# Designing an antibody Fv against a Bacteriovorax PPC domain protein

Our target is a PPC domain-containing protein from an unclassified Bacteriovorax, possibly just one domain of it.

Target sequence: MEVKQLTESQFFIRLDRGEKVNETLKKYCIDNDIKCARIHGLGALENVELGYYDYHKDIYSSRLFEKEFELLSMEGNISMMEGEPFVHLHVSLSDEEYRAFGGHMFDGEVAVTVECWIEVFDHTFIRHKGDKDKFRPISFK

Starting Fv, with heavy and light chains each numbered sequentially: VH: EVQLQQSGAELVRPGASVKLSCTASGFTFTSYLIHWVKQRPEQGLEWIGRIVPGSGGTRYAPKFQDKATITADTSSNTAYLQLSSLTSEDTAVYYCTRKERFSFRGLDYWGQGTTLTVSS VL: DIQMTQTTSSLSASLGDRVTISCRASQDISSQLNWYQQKPDGTVKLLIYYADTLQSGVPSRFSGSGSGTDYSLTISNLEQEDIATYFCQQSMTSPLTFGGGTKVEIK

Structure prediction before any mutation:
């Protein structure tokens, strides 16, 4: 991972082949005390674990996609959950036939590169339990 | 059936190191964090740290930062706690326990505990 | 670090009694509070999570309540199998911290 600070609050991050996106970004946030941020990026991923949350059943369905994909869009934020940074990312992916799909990303391995912007705020957003165990809204209190 | 099977009791000398194991079965190992907790006689429970088995990412309580090393082997569904430079203060029961990822559910299954005795 | 305090280290009660165990955090933990039961043989079980949510398979005589810094565990109808030590634990901040425990005995 390489990082370039562009302003006091804005950073450009290049994730390198073989790194796991969510875990690498989480470690970066821990090491730099980042508790509130926005993230967006693009690149290429492989071995992506995507989820879909069924609110009524309180179930995350998940699936591992083992081939390479273009990362068309990675959007998300950083908040705090249970004393640690939570890297909340949703992605849009495409395959070699240009079919698009996506979901909530639990993690994914960088296939070629992932290039992203992070904007850090001097604030702390904390997630709490909603009315389901896996519904984890940000609290504004 | 969910199981966290811990290794047997250990008797070790001061200054040595020990590696305790915790083998998971009956659930998807990489869907859970593995936590380690220390309990000394007549004392409460102390959180040591946790590992994300898939990535190997760890977090430790500051008190244990230089004492403990947590590792995991996803091919054997086993987490390890290594304790270094043992003293009498390390004499305790050590529990492994699991935490469901992506949920506010607590530490919902605990191993049976491993007794470590540090004696000269 | 957030300190968790259980001021009662042990208590004795009769079968069928209503027993309440208190737990106080050194700062607001926003209901991120769990309760554990440790049997005399060392077996540990999760009873309650997020202050008041009953873990699956736990008898309904157990309940949790509280908010902010003050929390409690209630056993509405004490049974022989409830002889154990009860620990609270906060998950609001790292490191995770436990209360000192409250031992429940049948008199």
């Amino acid at each position: 991972m390489e990082v370039k600070q562009l302003t006091e609050s804005q950073f450009f991050i290049r994730l390198d082949r073989g790194e796991k996106v969510n875990e690498t970004l989480k470690k970066y946030c821990i090491d730099n005390d980042i508790k509130c941020a926005r993230i967006h990026g693009l690149g290429a991923l492989e071995n992506v674990e995507l989820g879909y949350y069924d609110y009524h059943k309180d179930i995350y369905s998940s699936r591992l996609f083992e081939k390479e994909f273009e990362l068309l869009s990675m959007e998300g934020n950083i908040s705090m959950m249970e004393g640690e940074p939570f890297v909340h990312l949703h992605v849009s992916l495409s395959d070699e036939e240009y079919r698009a799909f996506g979901g909530h990303m639990f993690d994914g391995e960088v296939a070629v590169t992932v290039e992203c912007w992070i904007e850090v705020f001097d604030h702390t957003f904390i997630r709490h339990k909603g009315d389901k165990d896996k519904f984890r809204p940000i609290s504004f209190k | 059936e969910v199981q966290l099977q811990q290794s047997g009791a250990e008797l070790v000398r001061p200054g040595a190191s020990v590696k305790l194991s915790c083998t998971a079965s009956g659930f998807t190992f990489t869907s859970y964090l593995i936590h380690w907790v220390k309990q000394r006689p007549e004392q409460g429970l102390e959180w040591i740290g946790r590992i994300v088995p898939g990535s190997g990412g760890t977090r430790y309580a500051p008190k244990f930062q230089d004492k403990a090393t947590i590792t995991a082997d996803t091919s054997s569904n086993t987490a390890y706690l290594q304790l270094s430079s043992l003293t009498s203060e390390d004499t305790a029961v050590y529990y492994c326990t699991r935490k469901e990822r992506f949920s506010f559910r607590g530490l919902d299954y605990w191993g049976q505990g491993t007794t470590l005795t540090v004696s000269s | 670090d957030i300190q968790m305090t259980q001021t009662t280290s042990s208590l004795s009660a009769s079968l069928g009694d209503r027993v309440t165990i208190s737990c106080r955090a050194s700062q607001d933990i926003s209901s991120q509070l769990n309760w554990y039961q440790q049997k005399p043989d060392g077996t540990v079980k999760l009873l309650i999570y997020y202050a008041d949510t009953l873990q699956s398979g736990v008898p309904s005589r157990f309940s949790g309540s509280g908010s902010g810094t003050d929390y409690s565990l209630t056993i509405s109808n004490l049974e022989q199998e409830d002889i154990a030590t009860y620990f609270c634990q906060q998950s609001m901040t790292s490191p995770l911290t436990f209360g000192g425990g409250t031992k429940v005995e049948i008199k």

Every structure and binding effect here is a model's prediction, and none should be taken as an experimental finding.

Step 1. We begin with light T93I, and the binder bearing it is predicted to engage the target far less tightly than the parent sequence, our starting design. The threonine, in CDR-L3, only grazes target G83, and with isoleucine the model cannot place the antibody reliably. So faint a contact does not explain so large a loss.

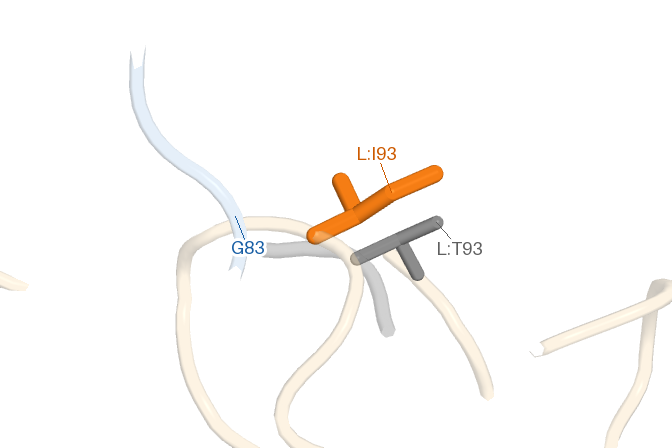
Light T93I beside target G83, with the old side chain in gray, the new one in orange and target residues in blue. Dashes in these pictures mark polar contacts in a single prediction; some don't hold up in repeat predictions, and the text doesn't count them.

Step 2. Heavy R105S greatly weakens predicted binding. In the parent sequence, this CDR-H3 arginine forms a salt bridge with target D133. Serine is short and neutral, and the variant has no dependable binding pose. We can infer that the acidic D133 favors a positive partner long enough to reach it.

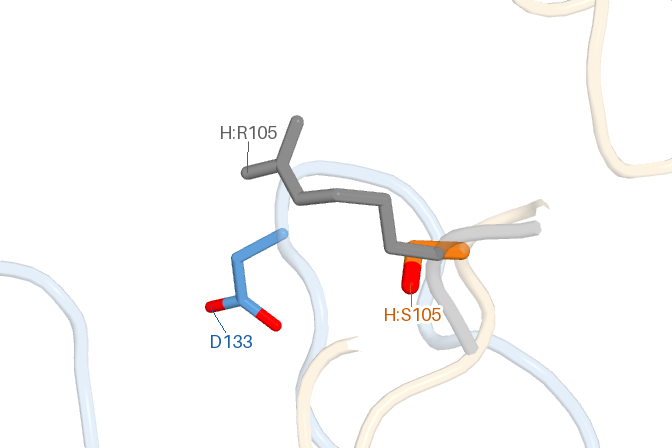
Heavy R105S, shown with target D133.

Step 3. The heavy F102Y + light Y50D variant probably binds much less strongly, according to the model. Heavy F102, in CDR-H3, rests against target F106 and R136 and makes a backbone hydrogen bond to R136. Light Y50, in CDR-L2, lies against target H128 and K129 and hydrogen-bonds to the K129 backbone. The variant yields no trustworthy complex, and this step alone cannot tell us which change is responsible.

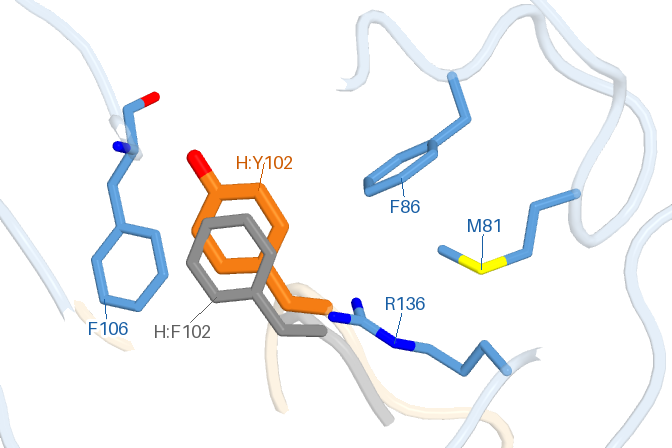
Heavy F102Y near target M81, F86, F106 and R136, with the variant overlaid on the parent's pose.

Step 4. For the heavy F104P variant, we'd expect binding to be far weaker than the parent's. This CDR-H3 phenylalanine nestles among target M81, E82, R127, H128, K129 and R136, and its backbone hydrogen-bonds to that of target D133. Proline removes the aromatic ring, constrains the loop and has no amide hydrogen to donate. Any of these could explain why the model no longer settles on a pose.

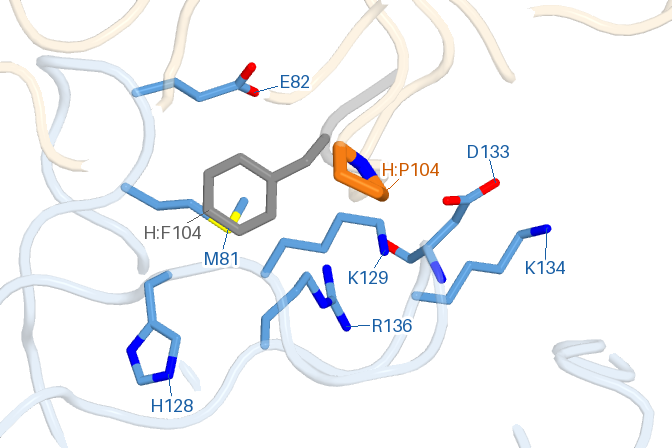
Heavy F104P overlaid on the parent's pose, among target M81, E82, H128, K129, D133, K134 and R136.

Step 5. The binder bearing light Y49K is predicted to hold the target much less tightly than the parent sequence does. Y49 is a framework residue, yet it both leans on target D133 and hydrogen-bonds to it. A lysine might seem a natural partner for an aspartate, but no reliable complex emerges. The tyrosine's flat ring and hydroxyl probably suit this spot better than a flexible positive chain.

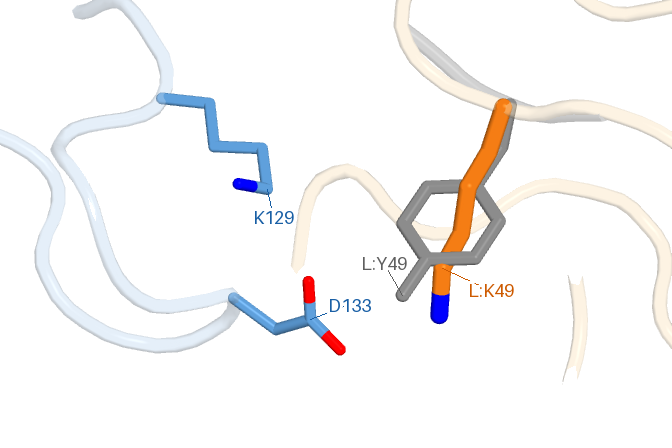
Light Y49K overlaid on the parent's pose, next to target K129 and D133.

Step 6. Heavy E100D + F102Y greatly improves predicted binding, and this variant becomes the parent sequence. In CDR-H3, heavy E100 had a salt bridge with target K134, whereas the shorter D100 makes no steady contact. Heavy Y102 keeps the contact with target F106 and the backbone hydrogen bond to R136, and its side-chain contacts now take in Y60 and K134 in place of R136.

Elsewhere, heavy R101 gains a backbone hydrogen bond to target R136 and light S91 gains one to the backbone of target G83, while heavy F104 loses its backbone bond to target D133. The loop may simply be seated better, but we cannot credit either change alone.

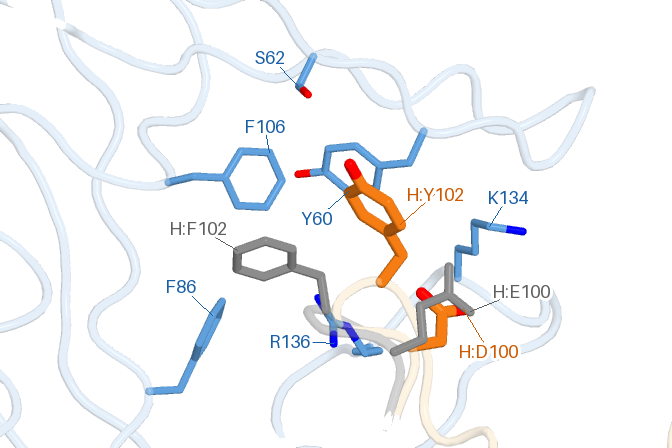
Heavy E100D + F102Y, with target Y60, S62, F86, F106, K134 and R136.

Step 7. In the model, the heavy S103M variant probably binds far less strongly than our new parent. The small serine in CDR-H3 sits against target D133 and K134. With methionine, the antibody's placement becomes uncertain. A plausible reading is that a long, nonpolar side chain is too bulky for this charged spot.

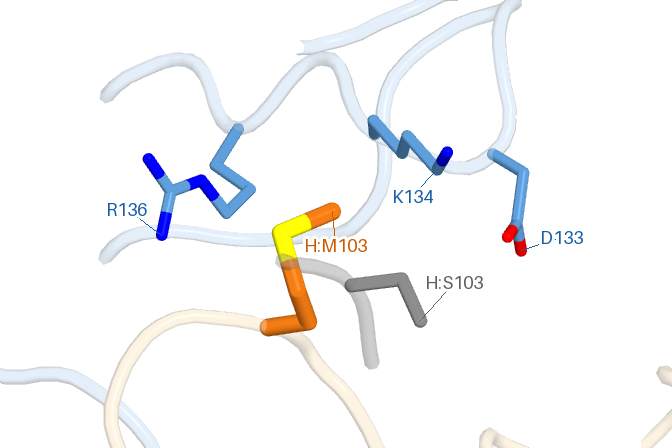
Heavy S103M beside target D133, K134 and R136.

Step 8. For the heavy Y102D variant, we'd expect binding to be stronger than the parent's, and we carry it forward. The aspartate still touches target Y60 and K134, though it gives up the tyrosine's contact with F106 and the backbone hydrogen bond to R136. Heavy D100 now forms a salt bridge with target K134, and light S91 loses its bond to target G83. So this position does not need a ring, and extra negative charge near the lysine may be what helps.

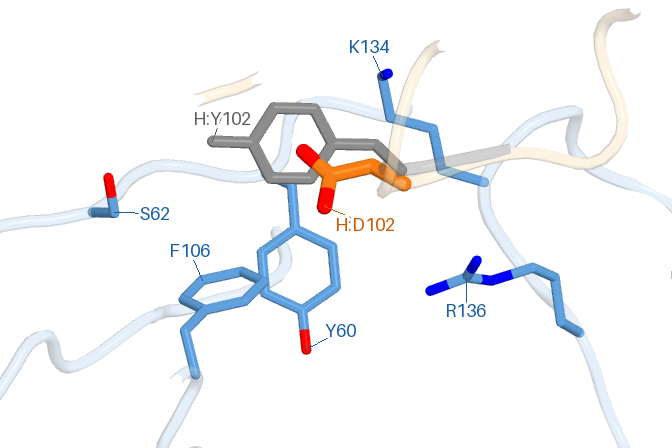
Heavy Y102D, with target Y60, S62, F106, K134 and R136.

Step 9. The binder bearing heavy R101Y is predicted to engage the target far less tightly than the parent sequence. This CDR-H3 arginine forms a salt bridge with target E49, lies against F106 and hydrogen-bonds to R136 through its backbone. Tyrosine could in principle cover an aromatic neighbor, but it brings no charge for E49, and the model finds no convincing pose.

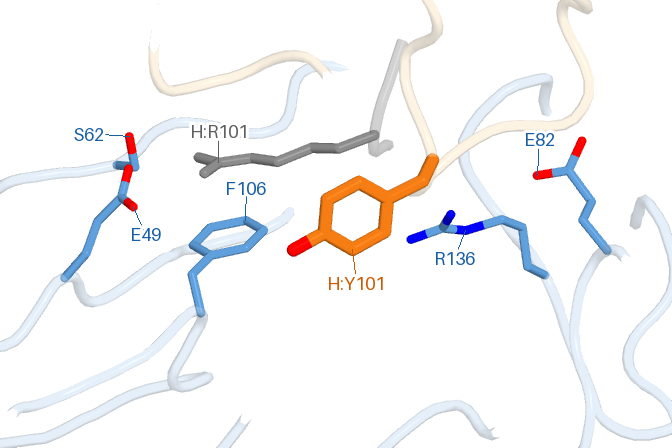
Heavy R101Y overlaid on the parent's pose, near target E49, S62, E82, F106 and R136.

Step 10. Light Y50D, this time on its own, sharply weakens predicted binding. We lose the ring that lies against target H128 and K129 and the hydroxyl available to bond with the K129 backbone, and no reliable complex remains. A negative charge near a lysine appears to be a poor substitute for that fit. This change may also have been enough to cause the loss in step 3.

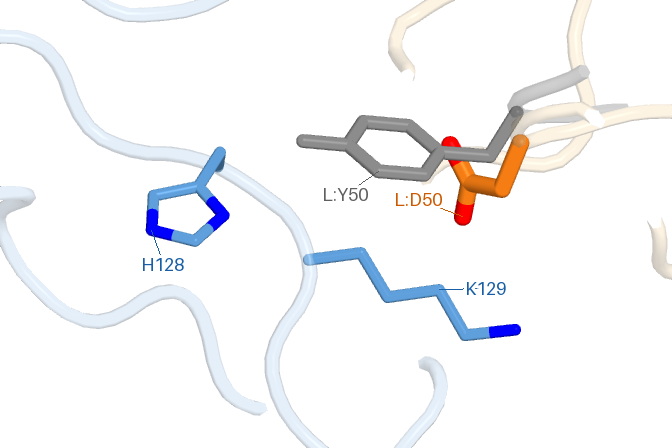
Light Y50D beside target H128 and K129.

Step 11. The heavy R101T variant probably binds much less strongly, the model tells us. Threonine has neither the charge to pair with target E49 nor the arginine's long stretch to lay against F106, and again the pose is unresolved. A large neutral residue and a small one have now both fared badly here, which suggests that the positive charge and its reach matter.

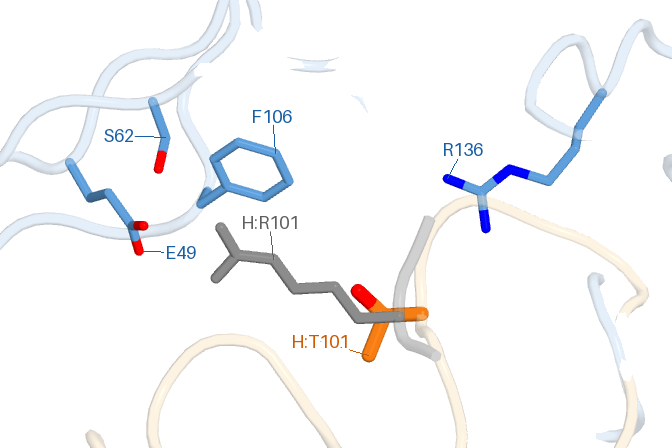
Heavy R101T overlaid on the parent's pose, near target E49, S62, F106 and R136.

Step 12. For the heavy V52I variant, we'd expect binding to be about on par with the parent's. The valine, in CDR-H2, just brushes target E23, and the slightly larger isoleucine brushes both E23 and K26. Such glancing contact between a nonpolar side chain and charged residues seems to add little, so we keep the valine.

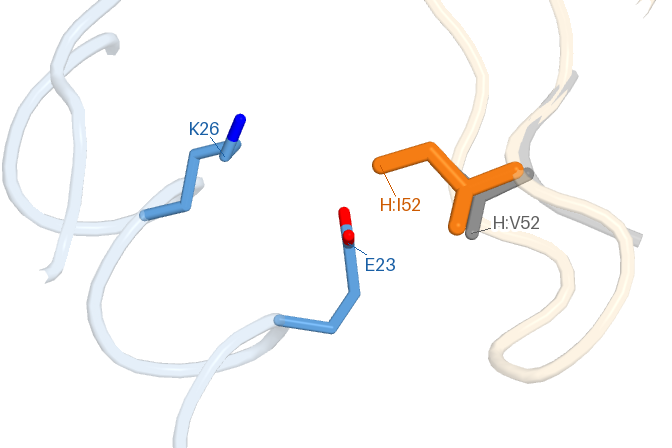
Heavy V52I next to target E23 and K26.

Step 13. The binder bearing heavy D102S + light Y50R is predicted to grip the target far less tightly than the parent sequence. The serine removes the acid that sits against target Y60 and K134. The arginine replaces the ring on target H128 and K129, putting a positive charge near that lysine. The model cannot dock this variant with any assurance. Either change could be responsible, though every variant we have seen without light Y50 fares poorly.

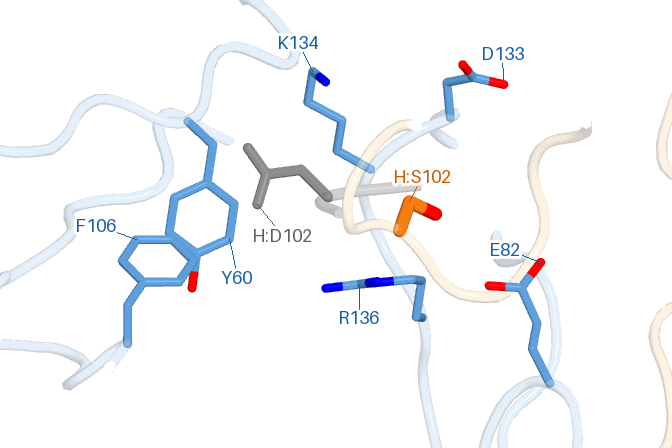
Heavy D102S overlaid on the parent's pose, with target Y60, E82, F106, D133, K134 and R136.

Step 14. Light S94D greatly weakens predicted binding. The serine, in CDR-L3, has only a faint contact with target G83, while the aspartate brings a negative charge close to target E84. The pose shifts: heavy R59 loses its hydrogen bond to the target G83 backbone, heavy D102 leaves target Y60, and heavy S103 leaves target D133. Repulsion between the two acids is a likely cause, with effects that reach across the interface.

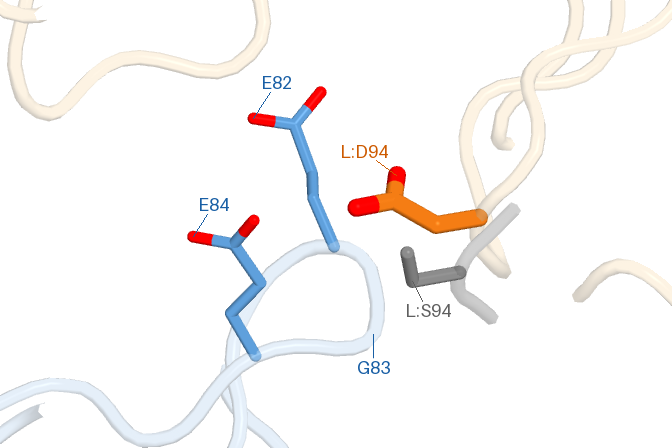
Light S94D beside target E82, G83 and E84.

Step 15. By the model's estimate, the light S91R variant probably binds far less strongly. This CDR-L3 serine lightly touches target E82 and G83. With arginine, the antibody adopts a different pose, in which the new residue forms a salt bridge with target E23 and a backbone hydrogen bond to K20, but also sits near K20's positive charge. The original arrangement may lack room for so large a side chain, and a new salt bridge is no guarantee of a better complex.

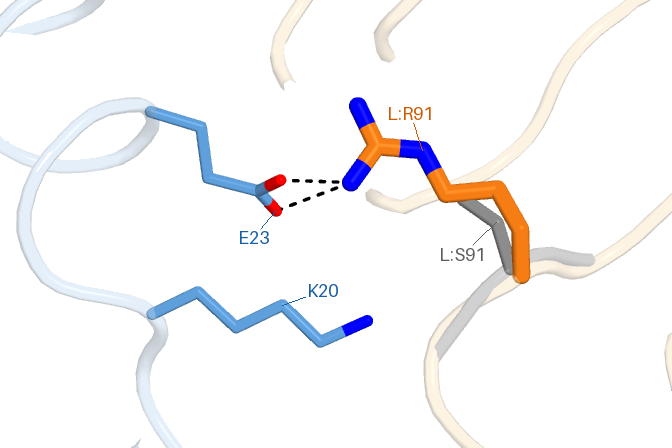
Light S91R with target K20 and E23, the parent binder overlaid on the new pose.

Step 16. For the light S94K variant, we'd expect binding to be stronger than the parent's, and it becomes the parent sequence. Where serine barely reached target G83, lysine lies along G83 and E84, forms a salt bridge with E84 and hydrogen-bonds to the E82 backbone. Heavy R59 gives up its hydrogen bond to target G83 and its close packing against E84, apparently an acceptable price. Set beside step 14, this suggests that the acidic patch rewards a positive charge at this position and repels a negative one.

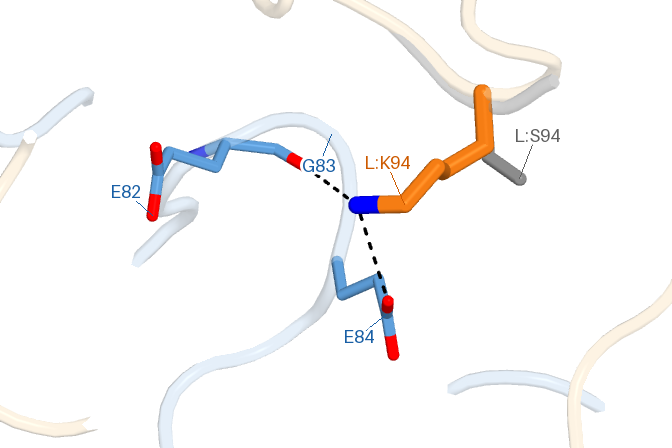
Light S94K beside target E82, G83 and E84.

Step 17. The binder bearing heavy S103M + light K94S is predicted to engage the target much less tightly than the parent sequence. The methionine replaces the serine lying against target D133, and the return to serine on the light chain removes the lysine's interactions with target E82, G83 and E84. No dependable pose is found. We cannot divide the loss between them, but steps 7 and 16 each point against one of these changes.

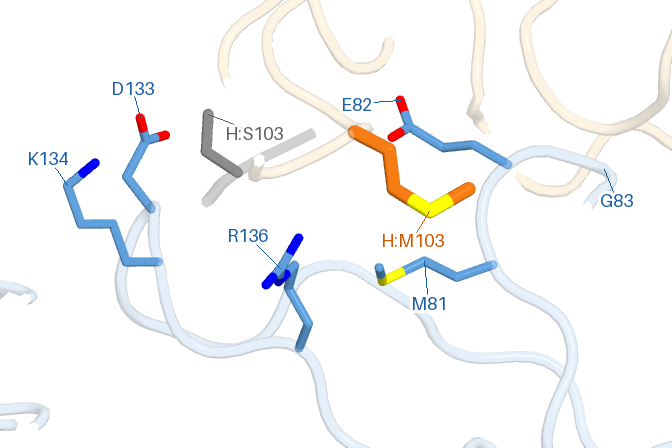
Heavy S103M overlaid on the parent's pose, with target M81, E82, G83, D133, K134 and R136.

Our best design is therefore the one from step 16, which differs from the start by heavy E100D + heavy F102D + light S94K. It is predicted to bind far better than the starting Fv, and the model is confident about its interface.

Final sequence: VH: EVQLQQSGAELVRPGASVKLSCTASGFTFTSYLIHWVKQRPEQGLEWIGRIVPGSGGTRYAPKFQDKATITADTSSNTAYLQLSSLTSEDTAVYYCTRKDRDSFRGLDYWGQGTTLTVSS VL: DIQMTQTTSSLSASLGDRVTISCRASQDISSQLNWYQQKPDGTVKLLIYYADTLQSGVPSRFSGSGSGTDYSLTISNLEQEDIATYFCQQSMTKPLTFGGGTKVEIK

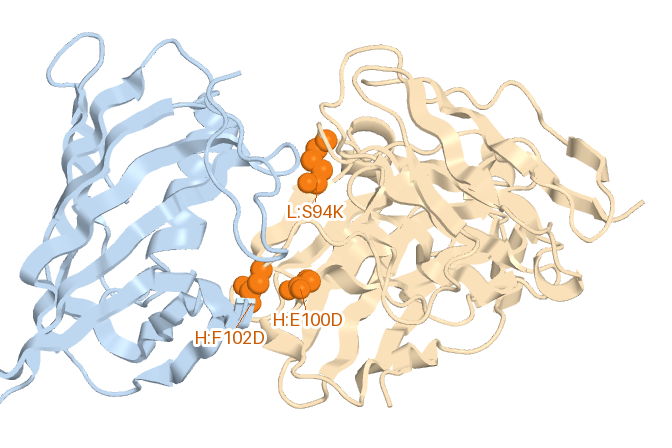
The whole final complex, with the target in pale blue, the binder in pale orange and side chains that differ from the start as orange spheres.

So what does this target want? The predictions favor an interface carried by CDR-H3, with charges matched residue by residue. Heavy R101 and R105 supply long positive side chains for target E49 and D133. Heavy D100 and D102 put acids beside target K134, with D102 also touching Y60 and F106 in the final complex. Heavy S103 is best left small, and heavy F104 provides an aromatic ring for the site lined by target M81, E82, R127 to K129 and R136.

On the light chain, the predictions favor tyrosines at 49 and 50, against target D133, H128 and K129, and a lysine at 94 facing target E84. Heavy K99 pairs with target E82, heavy R50 and R59 with target E84, and heavy S55 hydrogen-bonds to target E23, although none of these positions was varied.

The predictions argue against removing either CDR-H3 arginine, putting proline at heavy 104, or trading the two light-chain tyrosines for charged residues, even where the charge looks complementary. They also disfavor an acid at light 94, bulk at heavy 103 or light 91, and isoleucine at light 93, a reminder that a residue with little target contact is not necessarily free to change.